The target was competence protein ComEA from Alphaproteobacteria.

Target sequence: MIDLNAATAEELDSVPMLKGHGFEIVRYREERGRFTSLRQLDEVPGLSGKTDGVSDRVTVDDQGNPEVRSR

Starting antibody Fv, numbered sequentially along each chain: VH: QVQLVQSGAEVKKPGASVKVSCKASGYTFTDGAMHWVRQAPGQGLEWMGRIGPYNGNPKYAPRLQDRVTMTRDTSTSTVYMELSSLRSEDTAVYYCARIGFFGDDSSYGFWYWGQGTTVTVSS VL: DVVMTQSPLSLPVTLGQPASISCKSSQSLYYRDRPTQLNWFQQRPGQSPRRLIYKVSNRSSGVPDRFSGSGSGTDFTLKISRVEAEDVGVYYCMQDFNPIKTFGQGTRLEIK

Predicted complex (target, then binder):
Amino acid sequence: MIDLNAATAEELDSVPMLKGHGFEIVRYREERGRFTSLRQLDEVPGLSGKTDGVSDRVTVDDQGNPEVRSR
Amino acid sequence: QVQLVQSGAEVKKPGASVKVSCKASGYTFTDGAMHWVRQAPGQGLEWMGRIGPYNGNPKYAPRLQDRVTMTRDTSTSTVYMELSSLRSEDTAVYYCARIGFFGDDSSYGFWYWGQGTTVTVSS
Amino acid sequence: DVVMTQSPLSLPVTLGQPASISCKSSQSLYYRDRPTQLNWFQQRPGQSPRRLIYKVSNRSSGVPDRFSGSGSGTDFTLKISRVEAEDVGVYYCMQDFNPIKTFGQGTRLEIK
């Protein structure tokens, strides 16, 4: 599980439905502070309507897992 | 209508600190970061850092990180930039700025700017 | 940090003539599958900056079509096809490629 609030843009690009959007996800997170729900991915430029099944690969609540934050 | 209104001009001596405020209205304050950009007389723009809305986590330009502190007060929709150990080189106009809204083109770069606050450091 | 270098720093132009401003980055702003985050700002005398161009070539709402942006990688250009008196001011490029934002030094456009 990749944490939307800790992952690098490169890590986010490794998720098939997020490929090519990792930079915009990180920019959104930087400006909004954090994701509080996976539904917010629909506000990320280029991702609206493209995130079916994303909950199988990503989370918003994986706090305290340092392996996710640095990679 | 989004507005960023800053505090008034300041005159300071070297070694003092200054705290500039930026009050936001016309959007949900907790939905976006506030950035600070300064401009010395006759000089260009320098990004100083930003403070995020969630947890108030700042990120500072490396050249300033030892002297700048950014804070926020969500009850008044106001962010603050404090610069300590002032030098004559810190004489500048200080702007707050932010992106617009996600979902349209205003989210790229700084769409909203405060009016600027002149800080003069005279020795 | 990404260093942004503008040229020229001073640009006197005759009214009605074209103007061109170069902005070069110390590292490529291209990354596969990502939009290039290069913006241009205009600062008229006595005013706050305003966004002129975003993502290299897109004009902000209300910006005349005589302004255009182009470029890729490390090399970017702002052009004014026909300079008008209201165009006097300083023009800045800015990269938003990483969390540390940096501006070019600015190009002062004046009517000669």

All structures and binding outcomes below were computed predictions, and none was measured experimentally.

## Round 1: VH N57D + VL R32Y

The starting design could not be placed reliably on the target, so the contacts of VH N57 (CDR-H2) and VL R32 (CDR-L1) were unknown. With both mutations, predicted binding was much stronger, and the variant became the parent sequence. VL Y32 lay against target D13, K19 and G20, whereas VH D57 made no consistent contact. This suggested that the tyrosine mattered more, although the mutations were not tested separately.

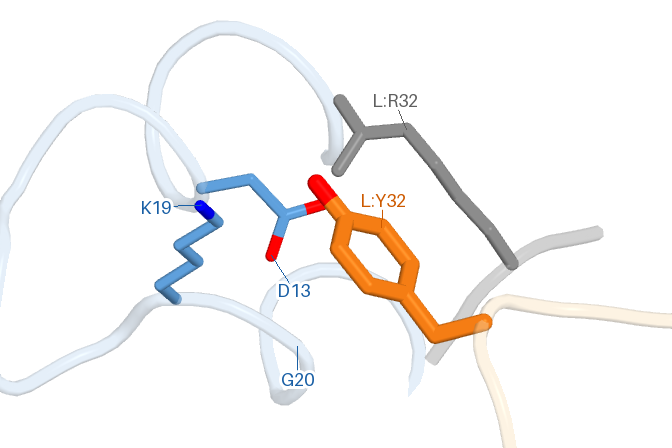
VL R32Y is shown with target D13, K19 and G20 (old side chain gray, new side chain orange, target residues blue). The close-ups each come from a single predicted structure, whose polar contacts are dashed; a bond that most other predictions lack is treated as absent in the text.

## Round 2: VH Y108G

In CDR-H3, VH Y108 hydrogen-bonded to target E24 and rested against E24 and R27. The glycine variant came out far behind in the prediction. VH G108 only grazed target R27, and VH S107 lost a hydrogen bond to that arginine. New contacts, including a salt bridge from VL R34 to target E24, apparently could not replace the tyrosine.

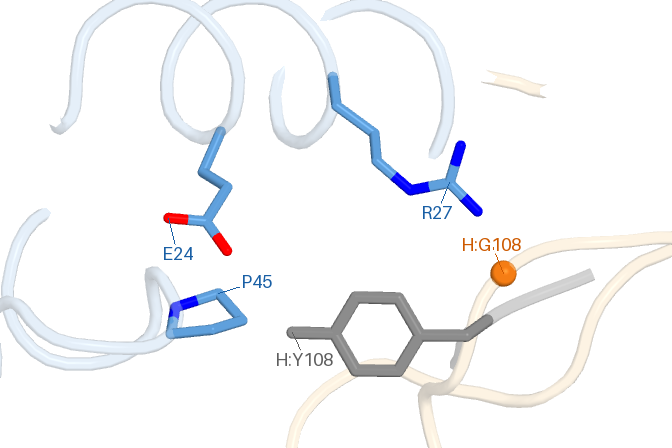
VH Y108G is shown with target E24, R27 and P45.

## Round 3: VH A33V + VL Y32W

VH A33 (CDR-H1) touched target E31 and shared a backbone-to-backbone hydrogen bond with it, while VL Y32 contacted target D13, K19 and G20. Enlarging both was predicted to be strongly deleterious. No reliable binding mode remained. Crowding at either site was plausible, but neither mutation could be singled out.

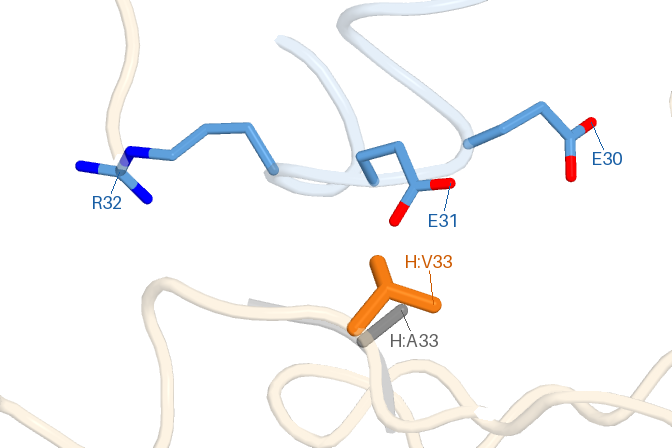
VH A33V is superimposed on the parent's pose, beside target E30, E31 and R32.

## Round 4: VH G32I

VH G32 (CDR-H1) made only marginal contact with target E31. Isoleucine improved predicted binding and was carried into the parent sequence. It packed against target E31 and R32, probably filling space that glycine had left empty.

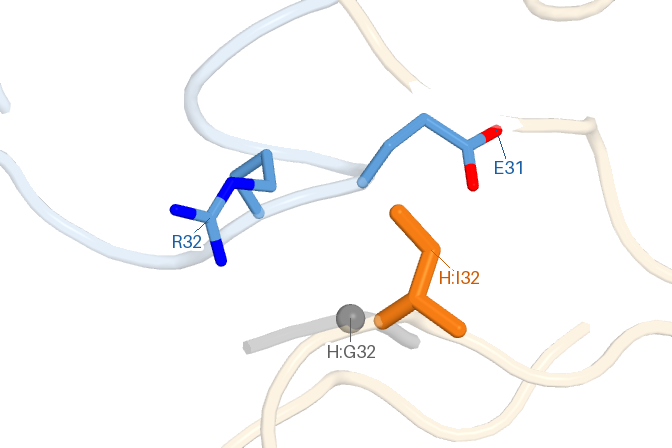
VH G32I is shown with target E31 and R32.

## Round 5: VH G103Y + VH S107R

Within CDR-H3, VH G103 had no persistent target contact, while VH S107 hydrogen-bonded to target R27 through both backbone and side chain. Predicted binding was weaker for the double mutant. VH Y103 found no stable partner. VH R107 kept the backbone bond, formed a salt bridge with target E24 and touched target P45, and VL D96 paired with target R27. Losing the serine's side-chain bond may have outweighed these gains.

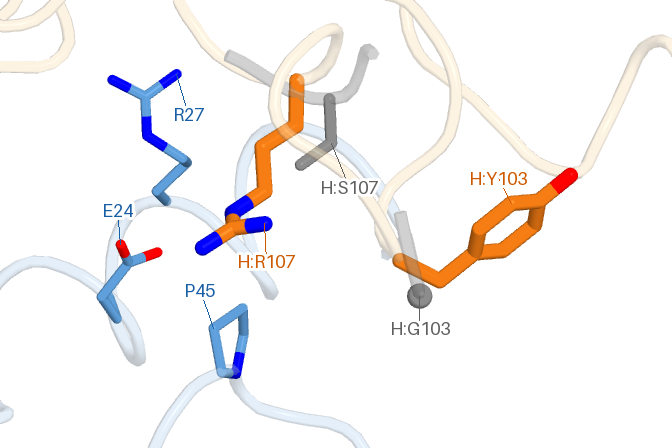
VH G103Y + VH S107R is shown with target E24, R27 and P45.

## Round 6: VL Y32R + VL R34Y

In CDR-L1, VL Y32 covered target D13, K19 and G20, and VL R34 also touched G20. The pair of mutations reduced predicted binding. VL R32 held no lasting contact, and VL Y34 met target F23. VL Y31 lost its packing against target G20 and its hydrogen bonds to the G22 and F23 backbone. Despite added VH contacts, a loosened CDR-L1 was the likely cause.

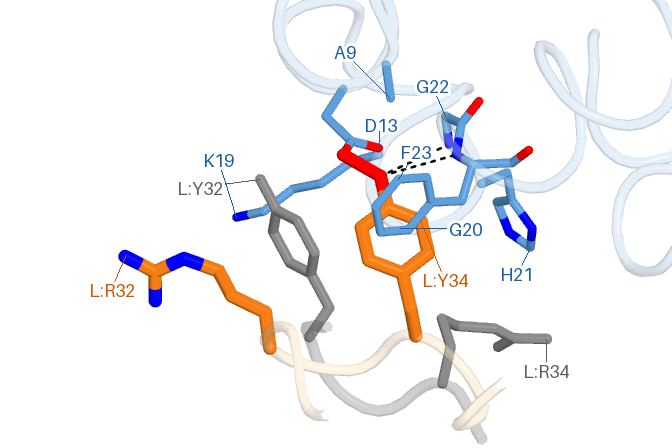
VL Y32R + VL R34Y is shown with target residues including D13, K19, G20 and F23.

## Round 7: VH S107R

VH S107, with its hydrogen bonds to target R27, was next replaced alone. Predicted binding was much weaker than for the parent sequence. VH R107 retained the backbone bond and reached target P45 and the E43 backbone. Target R27 gained a salt bridge with VL D96, but lost the serine hydroxyl and the packing of VH Y108, and lay near the like-charged VL K101. Disruption around R27 probably accounted for the loss. The contacts did not establish why the version with VH G103Y had fared less badly.

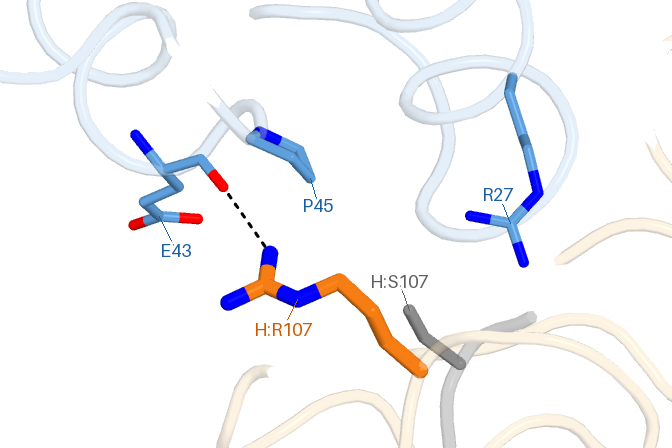
VH S107R is shown with target R27, E43 and P45.

## Round 8: VL R34K

VL R34 lay against target G20. Lysine was predicted to be neutral, and the parent sequence was retained. VL K34 made the same contact, as expected of another long, positively charged side chain.

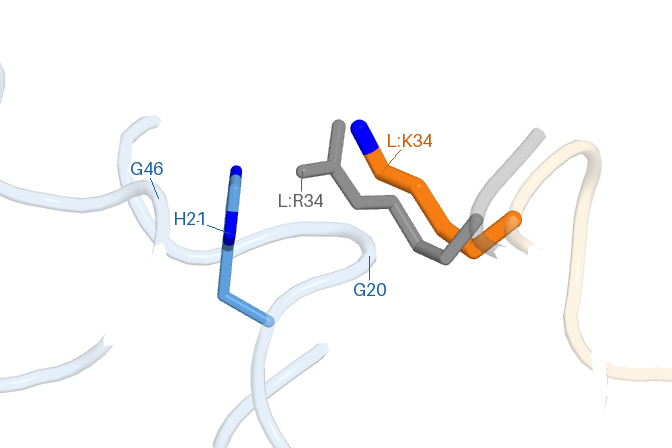
VL R34K is shown with target G20, H21 and G46.

## Round 9: VL Y31Q + VL Q37V

VL Y31 packed against target D13, G20 and F23 and hydrogen-bonded to D13 and the backbone of G22 and F23. VL Q37, also in CDR-L1, touched target F23. In the prediction, the variant fell far behind. VL V37 still met F23, but VL Q31 had no stable contact, and VL Y32 lost target D13 and G20. VL R34 gained a salt bridge with target D13. Removal of the tyrosine seemed the likelier cause, though it was not isolated.

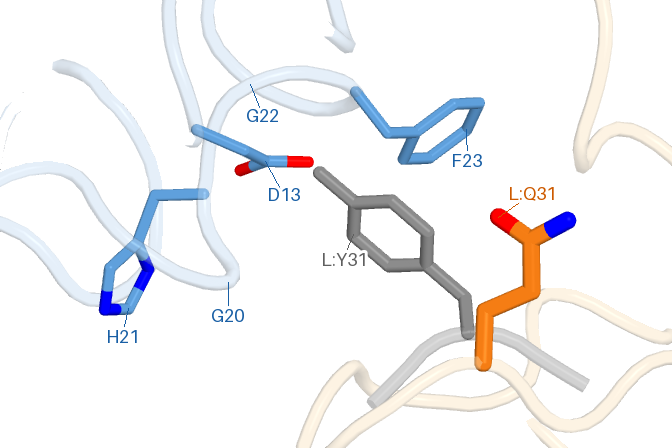
VL Y31Q is shown with target D13, G20, H21, G22 and F23.

## Round 10: VH Y108H

Histidine replaced VH Y108, which lay across target E24 and R27 and hydrogen-bonded to E24. Predicted binding was reduced. VH H108 instead bonded to target R27 and touched P45, while VL Q37 gained a hydrogen bond to target E24. As with glycine, VH S107 lost a bond to R27, suggesting that tyrosine both spanned the two target residues and helped position the arginine.

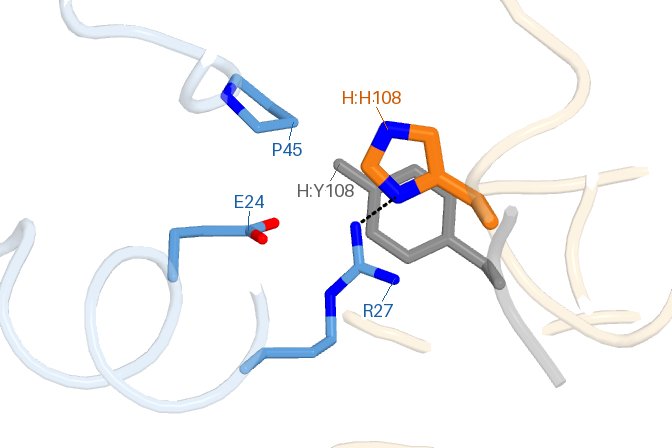
VH Y108H is shown with target E24, R27 and P45.

## Round 11: VH S107Y

VH S107, the hydrogen-bonding partner of target R27, was changed to tyrosine. The mutation was predicted to be highly deleterious. VH Y107 kept only the backbone bond to R27, packed against target R27 and P45, and bonded to the target Y28 backbone. Meanwhile, VH F102 lost contact with target R27, E31 and P45. Like arginine, tyrosine appeared too large to fit without disturbing its neighbours.

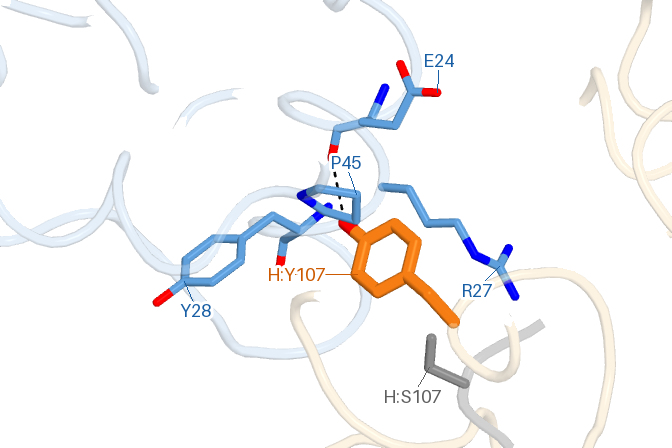
VH S107Y is shown with target E24, R27, Y28 and P45.

## Round 12: VH D31G + VL R34S

VH D31 (CDR-H1) hydrogen-bonded through its backbone to target R32, and VL R34 contacted target G20. Predicted binding was essentially unchanged, and neither mutation was kept. VH G31 preserved the backbone bond, while VL S34 only brushed G20. Neither original side chain seemed to contribute much.

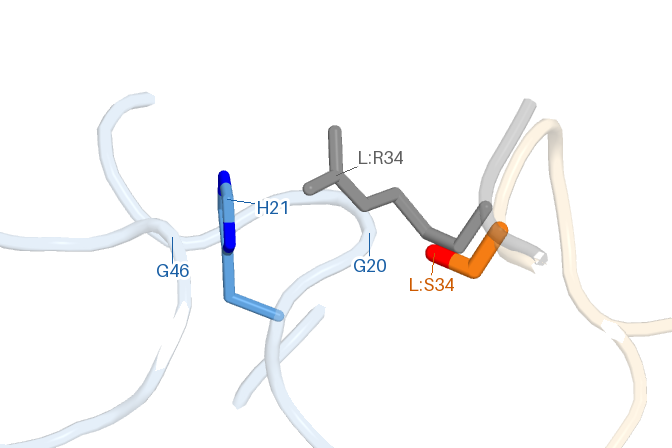
VL R34S is shown with target G20, H21 and G46.

## Round 13: VH H35V + VL F97W

VH H35 (CDR-H1) formed a hydrogen bond with target E31, and VL F97 (CDR-L3) sat against target F23. Together, the mutations greatly reduced predicted binding. The variant could not be positioned with confidence. Loss of a polar partner for E31, excess bulk beside F23, or both could have been responsible.

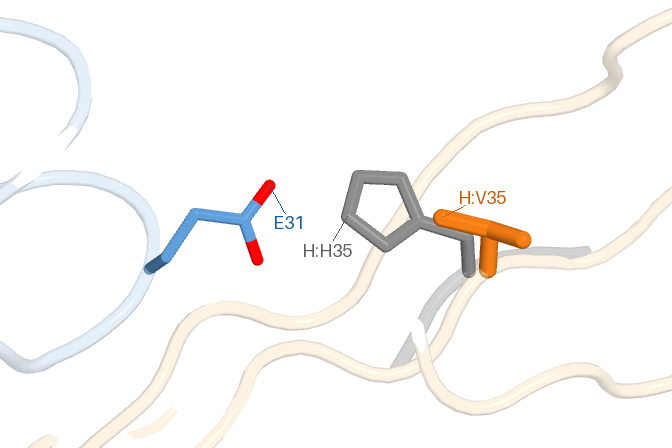
VH H35V is superimposed on the parent's pose, beside target E31.

## Round 14: VL Q37Y

VL Q37 rested against target F23. The tyrosine variant came out behind in the prediction. VL Y37 kept that contact and added packing and a hydrogen bond with target E24, but the binding orientation moved. VL Y31 lost its hydrogen bonds to target D13 and the G22 backbone, along with its G20 contact. The larger residue probably gained local contacts at the expense of more valuable ones.

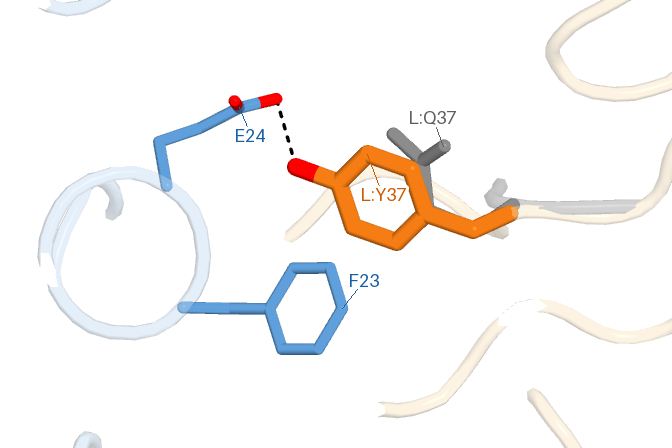
VL Q37Y is shown with target F23 and E24.

## Round 15: VH F102W

VH F102 (CDR-H3) nestled among target R27, Y28, E31, R32 and P45. With tryptophan, predicted binding was stronger, and the mutation joined the parent sequence. VH W102 kept all these contacts except E31 and added a hydrogen bond to the target E43 backbone. VH K59 and VL P99 also came against target E30. The indole likely suited this site by combining a broad aromatic face with a hydrogen-bond donor.

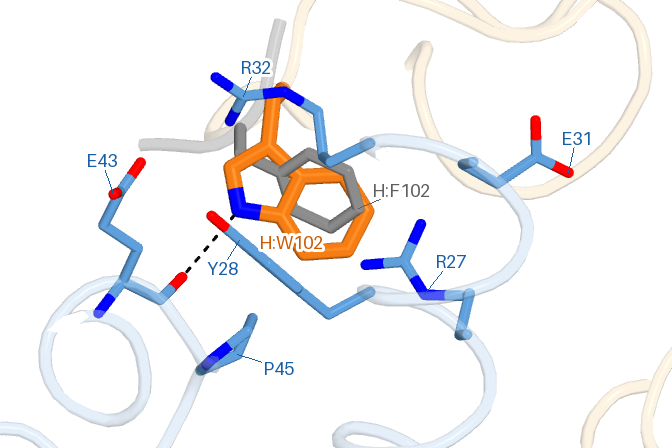
VH F102W is shown with target R27, Y28, E31, R32, E43 and P45.

## Final design and target preferences

The best design carried VH G32I + VH N57D + VH F102W + VL R32Y and came out far ahead of the start in the prediction, with a confidently modelled interface.

Final sequence: VH: QVQLVQSGAEVKKPGASVKVSCKASGYTFTDIAMHWVRQAPGQGLEWMGRIGPYNGDPKYAPRLQDRVTMTRDTSTSTVYMELSSLRSEDTAVYYCARIGFWGDDSSYGFWYWGQGTTVTVSS VL: DVVMTQSPLSLPVTLGQPASISCKSSQSLYYYDRPTQLNWFQQRPGQSPRRLIYKVSNRSSGVPDRFSGSGSGTDFTLKISRVEAEDVGVYYCMQDFNPIKTFGQGTRLEIK

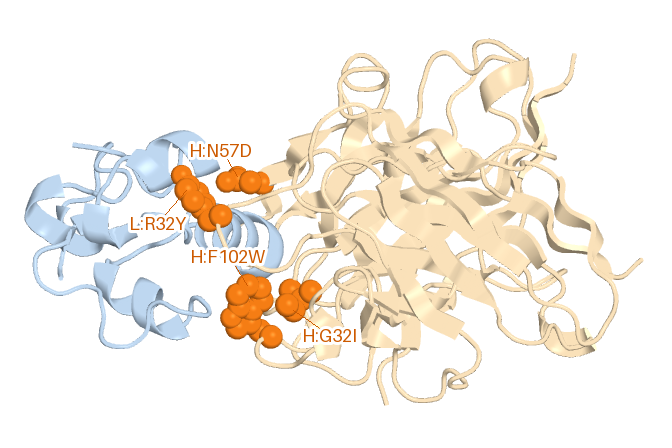
The final complex is shown with the target pale blue, the binder pale orange and side chains differing from the start as orange spheres.

The predictions favored aromatic residues that also formed hydrogen bonds. In CDR-H3, these were tryptophan at VH 102, against target R27, Y28, R32 and P45, and tyrosine at VH 108, across the target's helical E24 and R27. Between them, the small serine at VH 107 was preferred as a partner for R27. In CDR-L1, tyrosines at VL 31 and 32 covered target D13 and the stretch from K19 to F23, although the evidence for both came from paired mutations.

Near target E31, isoleucine was favored over glycine at VH 32, though it was not among the final model's contacts. VH A33 and H35 hydrogen-bonded to E31, VH R50 formed a salt bridge with target E30, and VL F97 lay against target F23. VH 31 and VL 34 tolerated glycine and serine, respectively.

The predictions disfavored bulky residues at VH 107, smaller ones at VH 108, tyrosine at VL 37, and the pairs that altered VH A33, VH H35 or either of the tyrosines at VL 31 and 32. New salt bridges did not rescue predicted binding when existing contacts around target R27 or CDR-L1 were lost.